# Mutating a nanobody against a RelE/StbE toxin

The target was an mRNA interferase toxin of the RelE/StbE family, from a type II toxin-antitoxin system in Candidatus Collierbacteria. The site combined its N-terminal strand with nearby helices.

Target sequence: MKITLSSKAERQYKSLGKAVQIITTKRIRDLGNGERIQEKKLSGYKDIFRTRVGDYRLVYKKTSTEVFIVLIGHRREIYRLLKDLF

Starting nanobody: QVQLVESGGGLVQPGGSLRLSCAASGFTSRLKNYAWFRQAPGKEREGVSWLRVSDGSITYVDSVKDRFTISRHNANNTVYLQMNMLKPEDTAIYYCAAVSNDGEFILSFLYEYWGQGTQVTVSS

Backbone model:
Amino acid sequence: MKITLSSKAERQYKSLGKAVQIITTKRIRDLGNGERIQEKKLSGYKDIFRTRVGDYRLVYKKTSTEVFIVLIGHRREIYRLLKDLF
Amino acid sequence: QVQLVESGGGLVQPGGSLRLSCAASGFTSRLKNYAWFRQAPGKEREGVSWLRVSDGSITYVDSVKDRFTISRHNANNTVYLQMNMLKPEDTAIYYCAAVSNDGEFILSFLYEYWGQGTQVTVSS
């Protein structure tokens, strides 16, 4: 699958600590490979999912051909970050 | 356990051609994507060309389309970038990169293995 990031997700990725970046990068590669990961579909959104990266959450839109990374945020902030996107 | 070595860079006049080589060694059978990236002085690294092993699909950045050709020789584990009609704006360090995950990976941070780079200079 094709991987792209929102401008906000790019900035969030750069601000992560190194250890979290490494795990996040591996998770994004697995999504691009089409591997099964533990994910939850977000209610009220078409094809929008989230998965865990330690205390962080990776939020993405997924179709049959693409993964668009929308947000990377701390679990305590994920609701606020999602609300800000709308 | 994977090593990539680029060669074939150099100084060339505008309109000229160069062929870059990327020799892969080690556990190369696991590599699923190859790419060429380049970085001009003072600029961010950008993608140039991408090759997916599983289906042979190839992508180019628009600025090099119809001038550059990526190819792969399975027998010698070498990826090539034929660069024709070279322009001064093609001046950069060119990097070969690879990743073991299958997918359409265009972003540099997704690539695991990197060569040292080879300088291409287009100047009269």

All structures and binding effects here were predicted by computer, and none was measured in an experiment. Numbering runs sequentially along each chain, without an antibody scheme.

The nanobody initially met the toxin through its CDR3 loop, where every mutation below lay. Each mutant was built from and compared with the reference, meaning the best design up to that point.

## E104Y

The binder's E104 lay against target K2 and shared a backbone hydrogen bond with M1. The predicted outcome for tyrosine, relative to the starting design, was a loss. No reliable pose emerged, but removing a negative charge beside a lysine may have been costly.

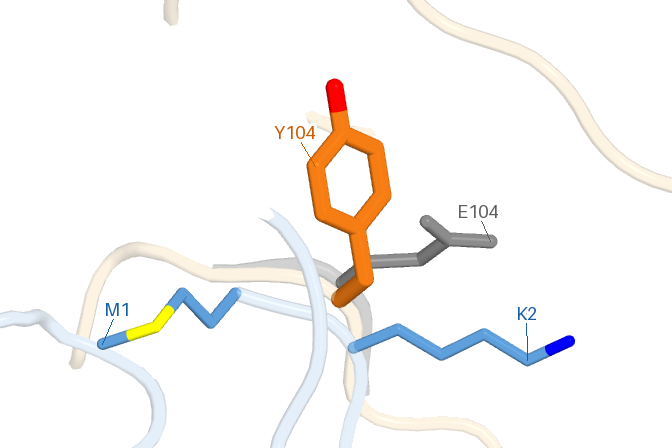
E104Y beside target M1 and K2, with the old side chain gray, the new one orange and target residues blue. Here and below, any dashes link polar atoms that lie close in one sampled model; the discussion ignores those that don't recur across predictions.

## N101Y

The binder's N101 rested on the target's helical residues R29 and N33. With tyrosine there, predicted binding went up sharply, and this mutant became the reference. Y101 had the same partners, so its broad ring probably covered them more fully.

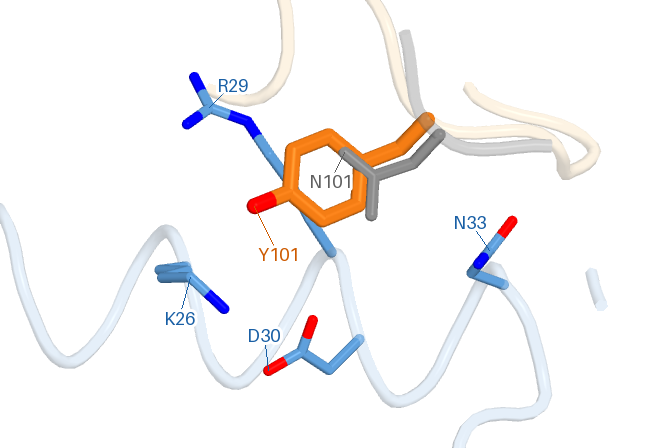
N101Y with target K26, R29, D30 and N33.

## Y111R

The binder's Y111, which only grazed target R29, became arginine. In short, the prediction was much worse. The mutant could not be placed confidently. Repulsion from R29 was one possible cause, and losing a ring that supported the loop was another.

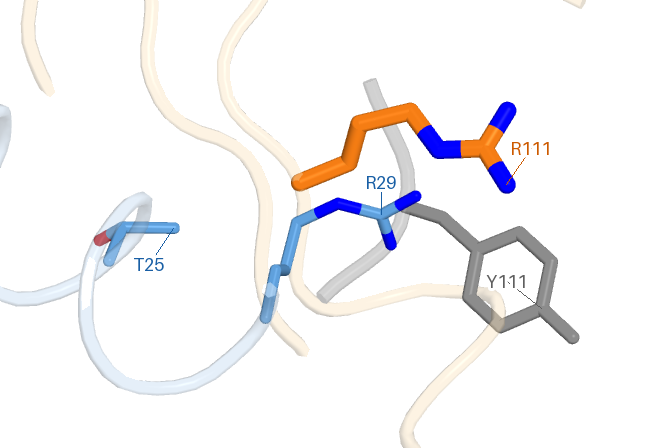
Y111R with target T25 and R29.

## F109A

The binder's F109 nestled among target L5, Y13, T25 and I28. Trimming it to alanine was predicted to leave the nanobody binding far less tightly. There was no dependable pose, but a methyl group presumably could not fill this largely hydrophobic patch.

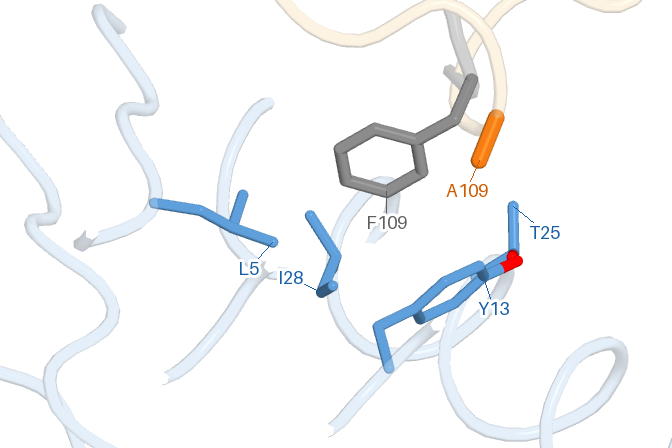
F109A with target L5, Y13, T25 and I28.

## D102L

The binder's D102 hydrogen-bonded with target N33, including backbone to backbone. The computed result for leucine was a large loss. L102 still bonded to N33, but the link between backbones disappeared. Elsewhere, binder E104 gained a backbone bond with target I3, and binder L107 moved from I3 to L5, suggesting that aspartate had helped set the loop's shape.

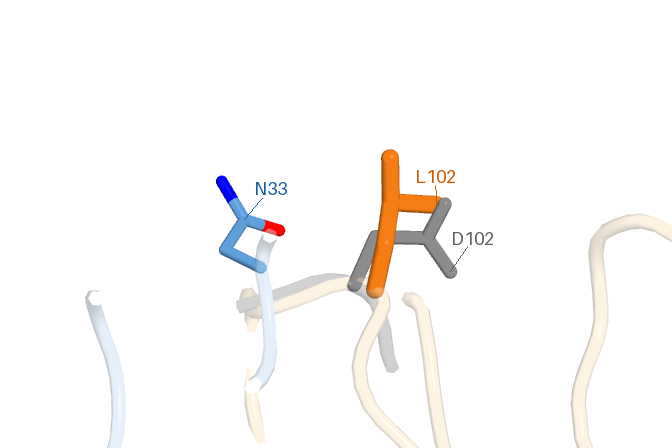
D102L with target N33.

## Y101H

The binder's Y101 covered target R29 and N33. When histidine took its place, modelled binding fell steeply. H101 kept R29 and hydrogen-bonded to target D30, but lost N33. The new bond apparently could not compensate for the smaller ring.

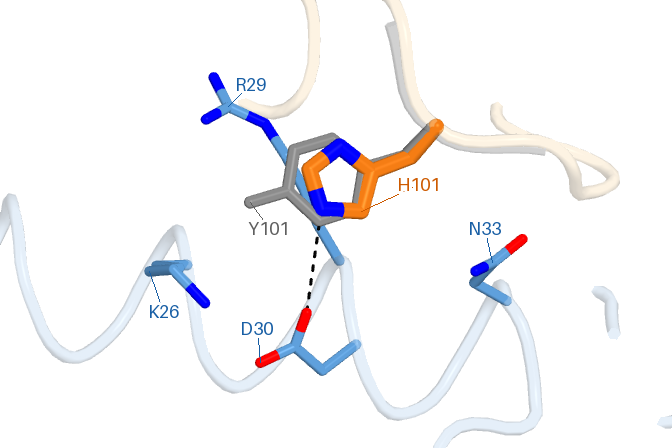
Y101H with target K26, R29, D30 and N33.

## L110D

The binder's L110 sat against target I3 and I28 and made a backbone hydrogen bond to R29. For aspartate, the predicted verdict was far worse. No trustworthy pose was found, though burying a charge between isoleucines would likely be expensive.

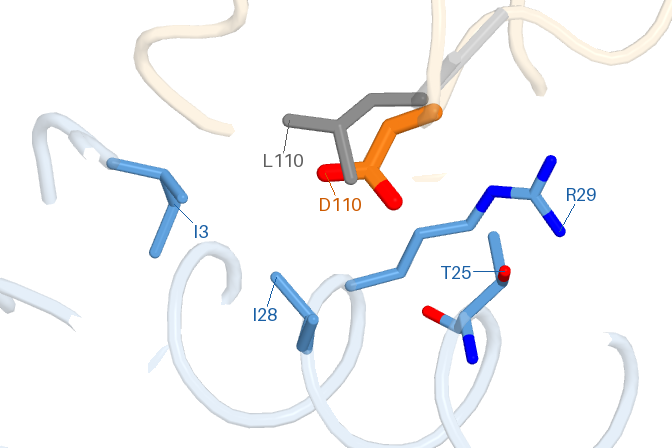
L110D laid onto the earlier design's pose, with target I3, T25, I28 and R29.

## L110I

The same leucine, next to target I3 and I28, was changed to isoleucine. This was expected to leave the nanobody gripping much more weakly, again without a reliable pose. Hydrophobicity alone seemed insufficient, perhaps because isoleucine branches closer to the backbone and fitted differently.

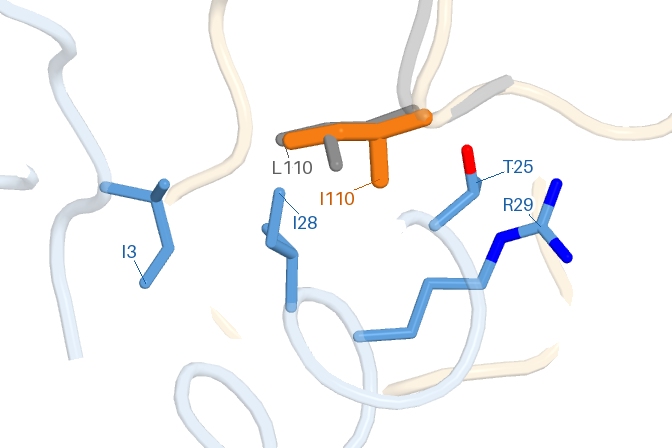
L110I with target I3, T25, I28 and R29.

## Y101R

Arginine replaced the binder's Y101, whose ring lay over target R29 and N33. Against the reference, the prediction was a heavy loss. The pose was uncertain, but a flexible, positive side chain was plausibly a poor partner for R29.

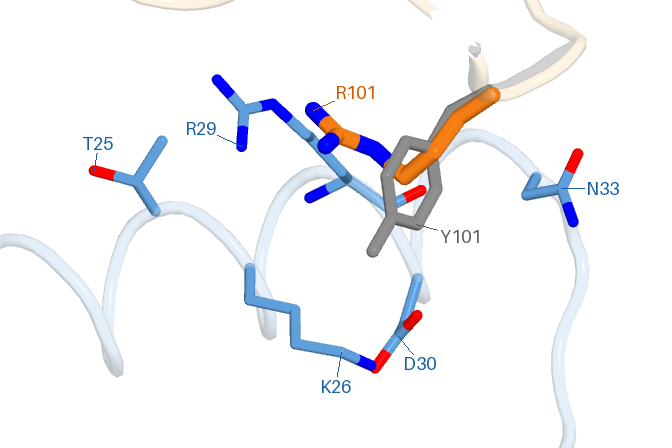
Y101R laid onto the earlier design's pose, with target T25, K26, R29, D30 and N33.

## E104R

The binder's E104 ran alongside target M1 and K2. With its charge reversed by arginine, predicted binding dropped a long way. No convincing pose remained, and repulsion near K2 was a reasonable guess at the cause.

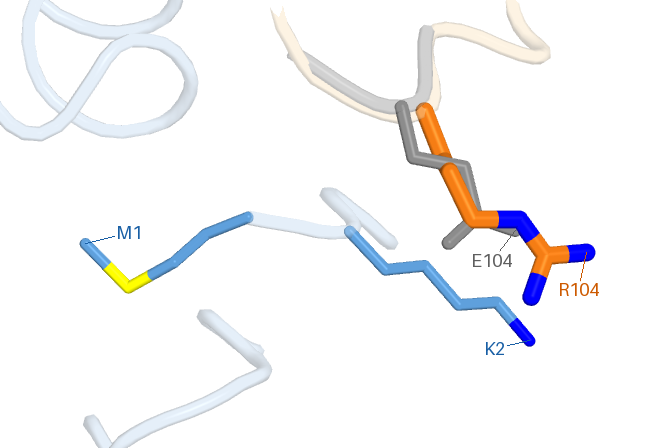
E104R with target M1 and K2.

## Y101P

The binder's Y101, in contact with target R29 and N33, became proline. Summed up briefly, the computed result was much worse. P101 touched both residues, so the partners alone did not explain it. Proline may have offered too little surface or strained the backbone.

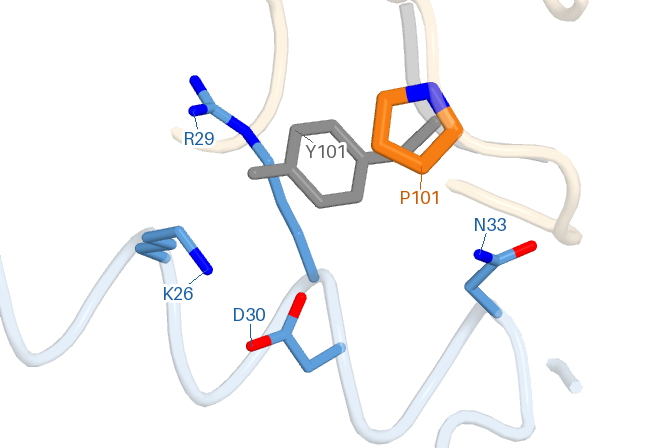
Y101P with target K26, R29, D30 and N33.

## E104D

Aspartate shortened the binder's E104, beside target M1 and K2, while keeping its charge. The mutant was predicted to bind less tightly. Both the M1 backbone bond and the K2 contact survived, leaving no obvious cause, although glutamate's longer reach may have mattered.

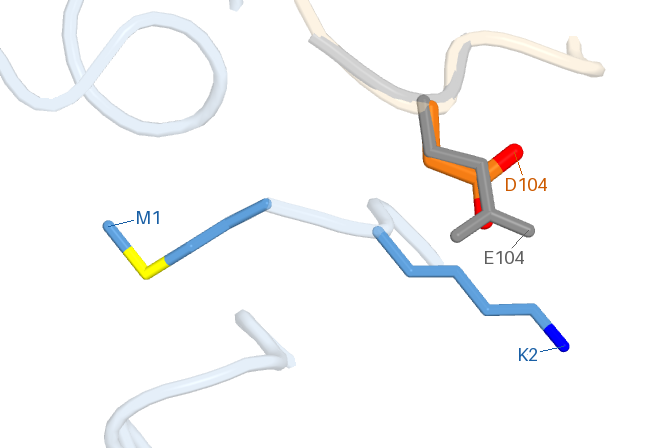
E104D with target M1 and K2.

## L107T

The binder's L107 leaned on I3 in the target's strand. The modelled outcome for threonine was a wash, so leucine stayed. T107 touched target L5 instead. The binder's framework residue E44 gained a salt bridge to target K14, and binder E104 a backbone bond with I3, while binder F109 lost target T25. These shifts may have cancelled out.

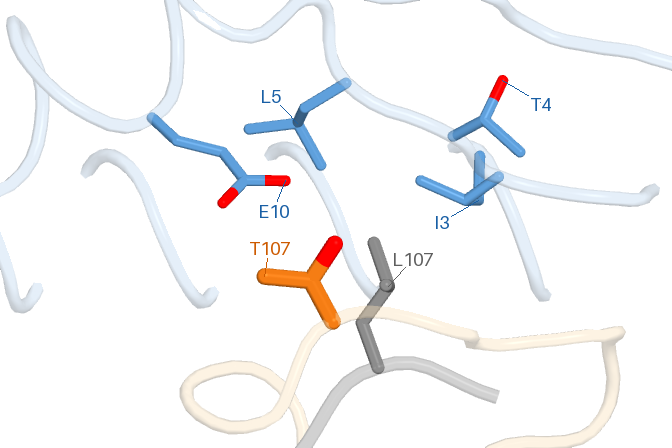
L107T with target I3, T4, L5 and E10.

## V99L

The binder's V99 scarcely reached target R29. With leucine, predicted binding rose, and the mutation joined N101Y in the reference. L99 now pressed against R29, probably because the longer side chain closed a gap. Binder E104 also gained a backbone bond with target I3, while binder F109 lost contact with T25.

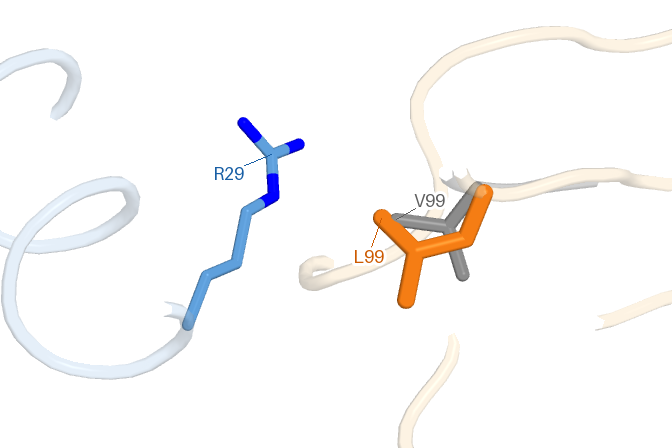
V99L with target R29.

## L107Y

In the new reference, the binder's L107 only brushed target I3, T4 and L5. In a word, the prediction for tyrosine was better, and it was carried forward. Y107 lay against target T4, L5 and E10 and hydrogen-bonded to the L5 backbone, although binder L110 lost target I3. A ring with a polar tip seemed to suit this partly polar surface.

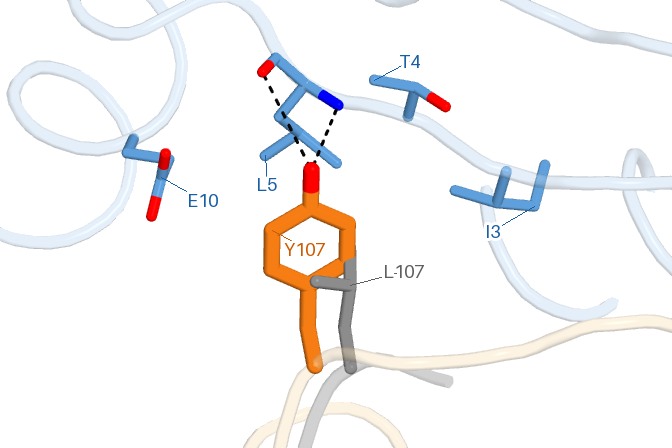
L107Y with target I3, T4, L5 and E10.

## Y111L

The binder's Y111 still made only glancing contact with target R29. Leucine was predicted to leave binding far weaker. L111 grazed R29 too, and binder L110 regained target I3, so the contacts did not account for the drop. Together with Y111R, this suggested a structural role for tyrosine.

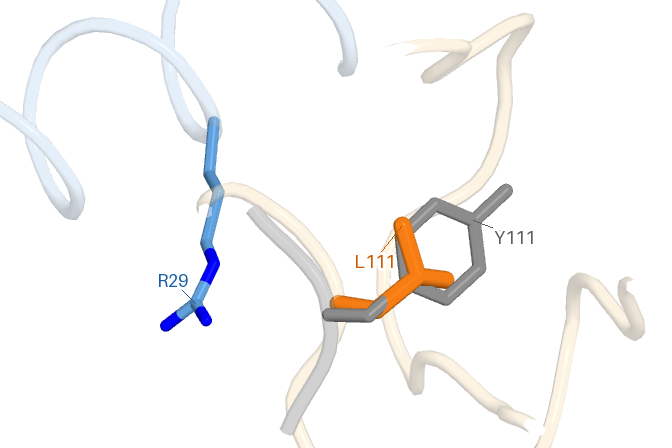
Y111L with target R29.

## E112Q

The binder's E112 rested against target R29, though the starting design's salt bridge between them was gone. The computed outcome for glutamine was roughly a tie, and the reference kept glutamate. Q112 held the same contact, suggesting that the charge mattered little at this stage.

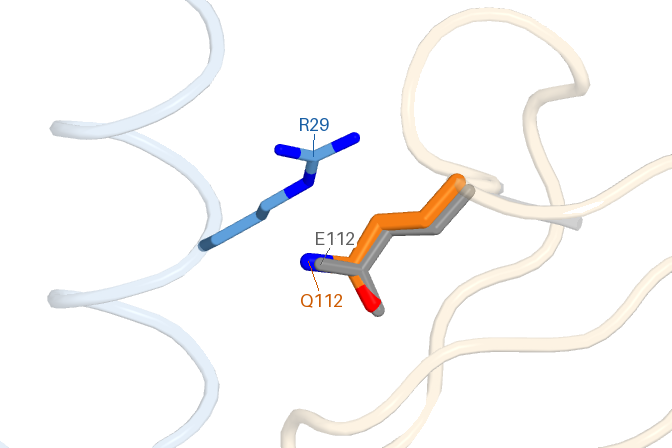
E112Q with target R29.

## G103L

The binder's G103 lightly touched target M1 and G32. With leucine in its place, predicted binding went down. L103 settled against target I3 and G32, and binder L110 regained I3. However, binder F105 lost target I3 and R29, and binder D102 lost a hydrogen bond to N33. The added bulk probably displaced useful neighbours.

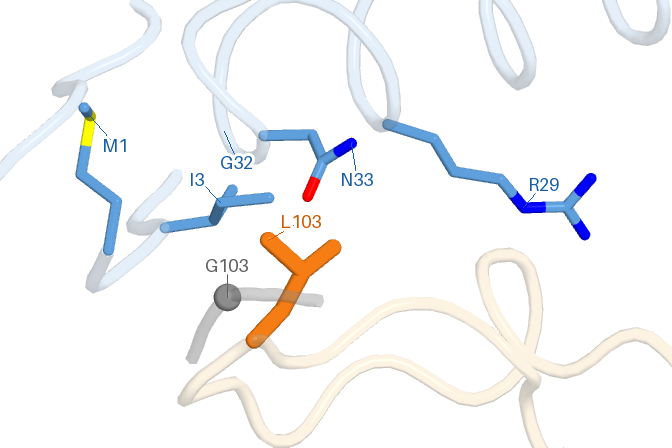
G103L with target M1, I3, R29, G32 and N33.

## The final design: V99L, N101Y and L107Y

The best design carried V99L, N101Y and L107Y. It had a confidently modelled interface and was predicted to bind far better than the starting nanobody.

Final sequence: QVQLVESGGGLVQPGGSLRLSCAASGFTSRLKNYAWFRQAPGKEREGVSWLRVSDGSITYVDSVKDRFTISRHNANNTVYLQMNMLKPEDTAIYYCAALSYDGEFIYSFLYEYWGQGTQVTVSS

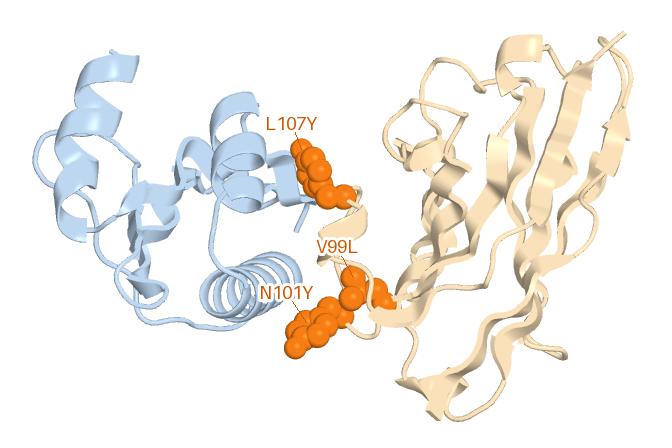
The whole final complex, with the target pale blue, the binder pale orange and the side chains that differ from the start as orange spheres.

## What this target wants from a binder

The predictions favored a hydrophobic centre, with binder F109 against target L5, Y13 and I28, and binder L110 against I28. Around target R29, they favored leucine at binder position 99 and especially tyrosine at 101, which finally also reached target K26. Binder F105, never mutated, spanned target I3, R29 and G32, while position 112 accepted either glutamate or glutamine.

Along the target's strand, the preferred binder residues were tyrosine at 107 and glutamate at 104, whose backbone paired with target M1 and I3. Aspartate at 102 held target N33, and the binder's E44 added a salt bridge to target K14.

The predictions argued against shrinking binder F109, reshaping or charging L110, placing leucine at 102 or 103, and introducing arginine at 101, 104 or 111. They also favored keeping tyrosine at 111, even though it hardly touched the toxin.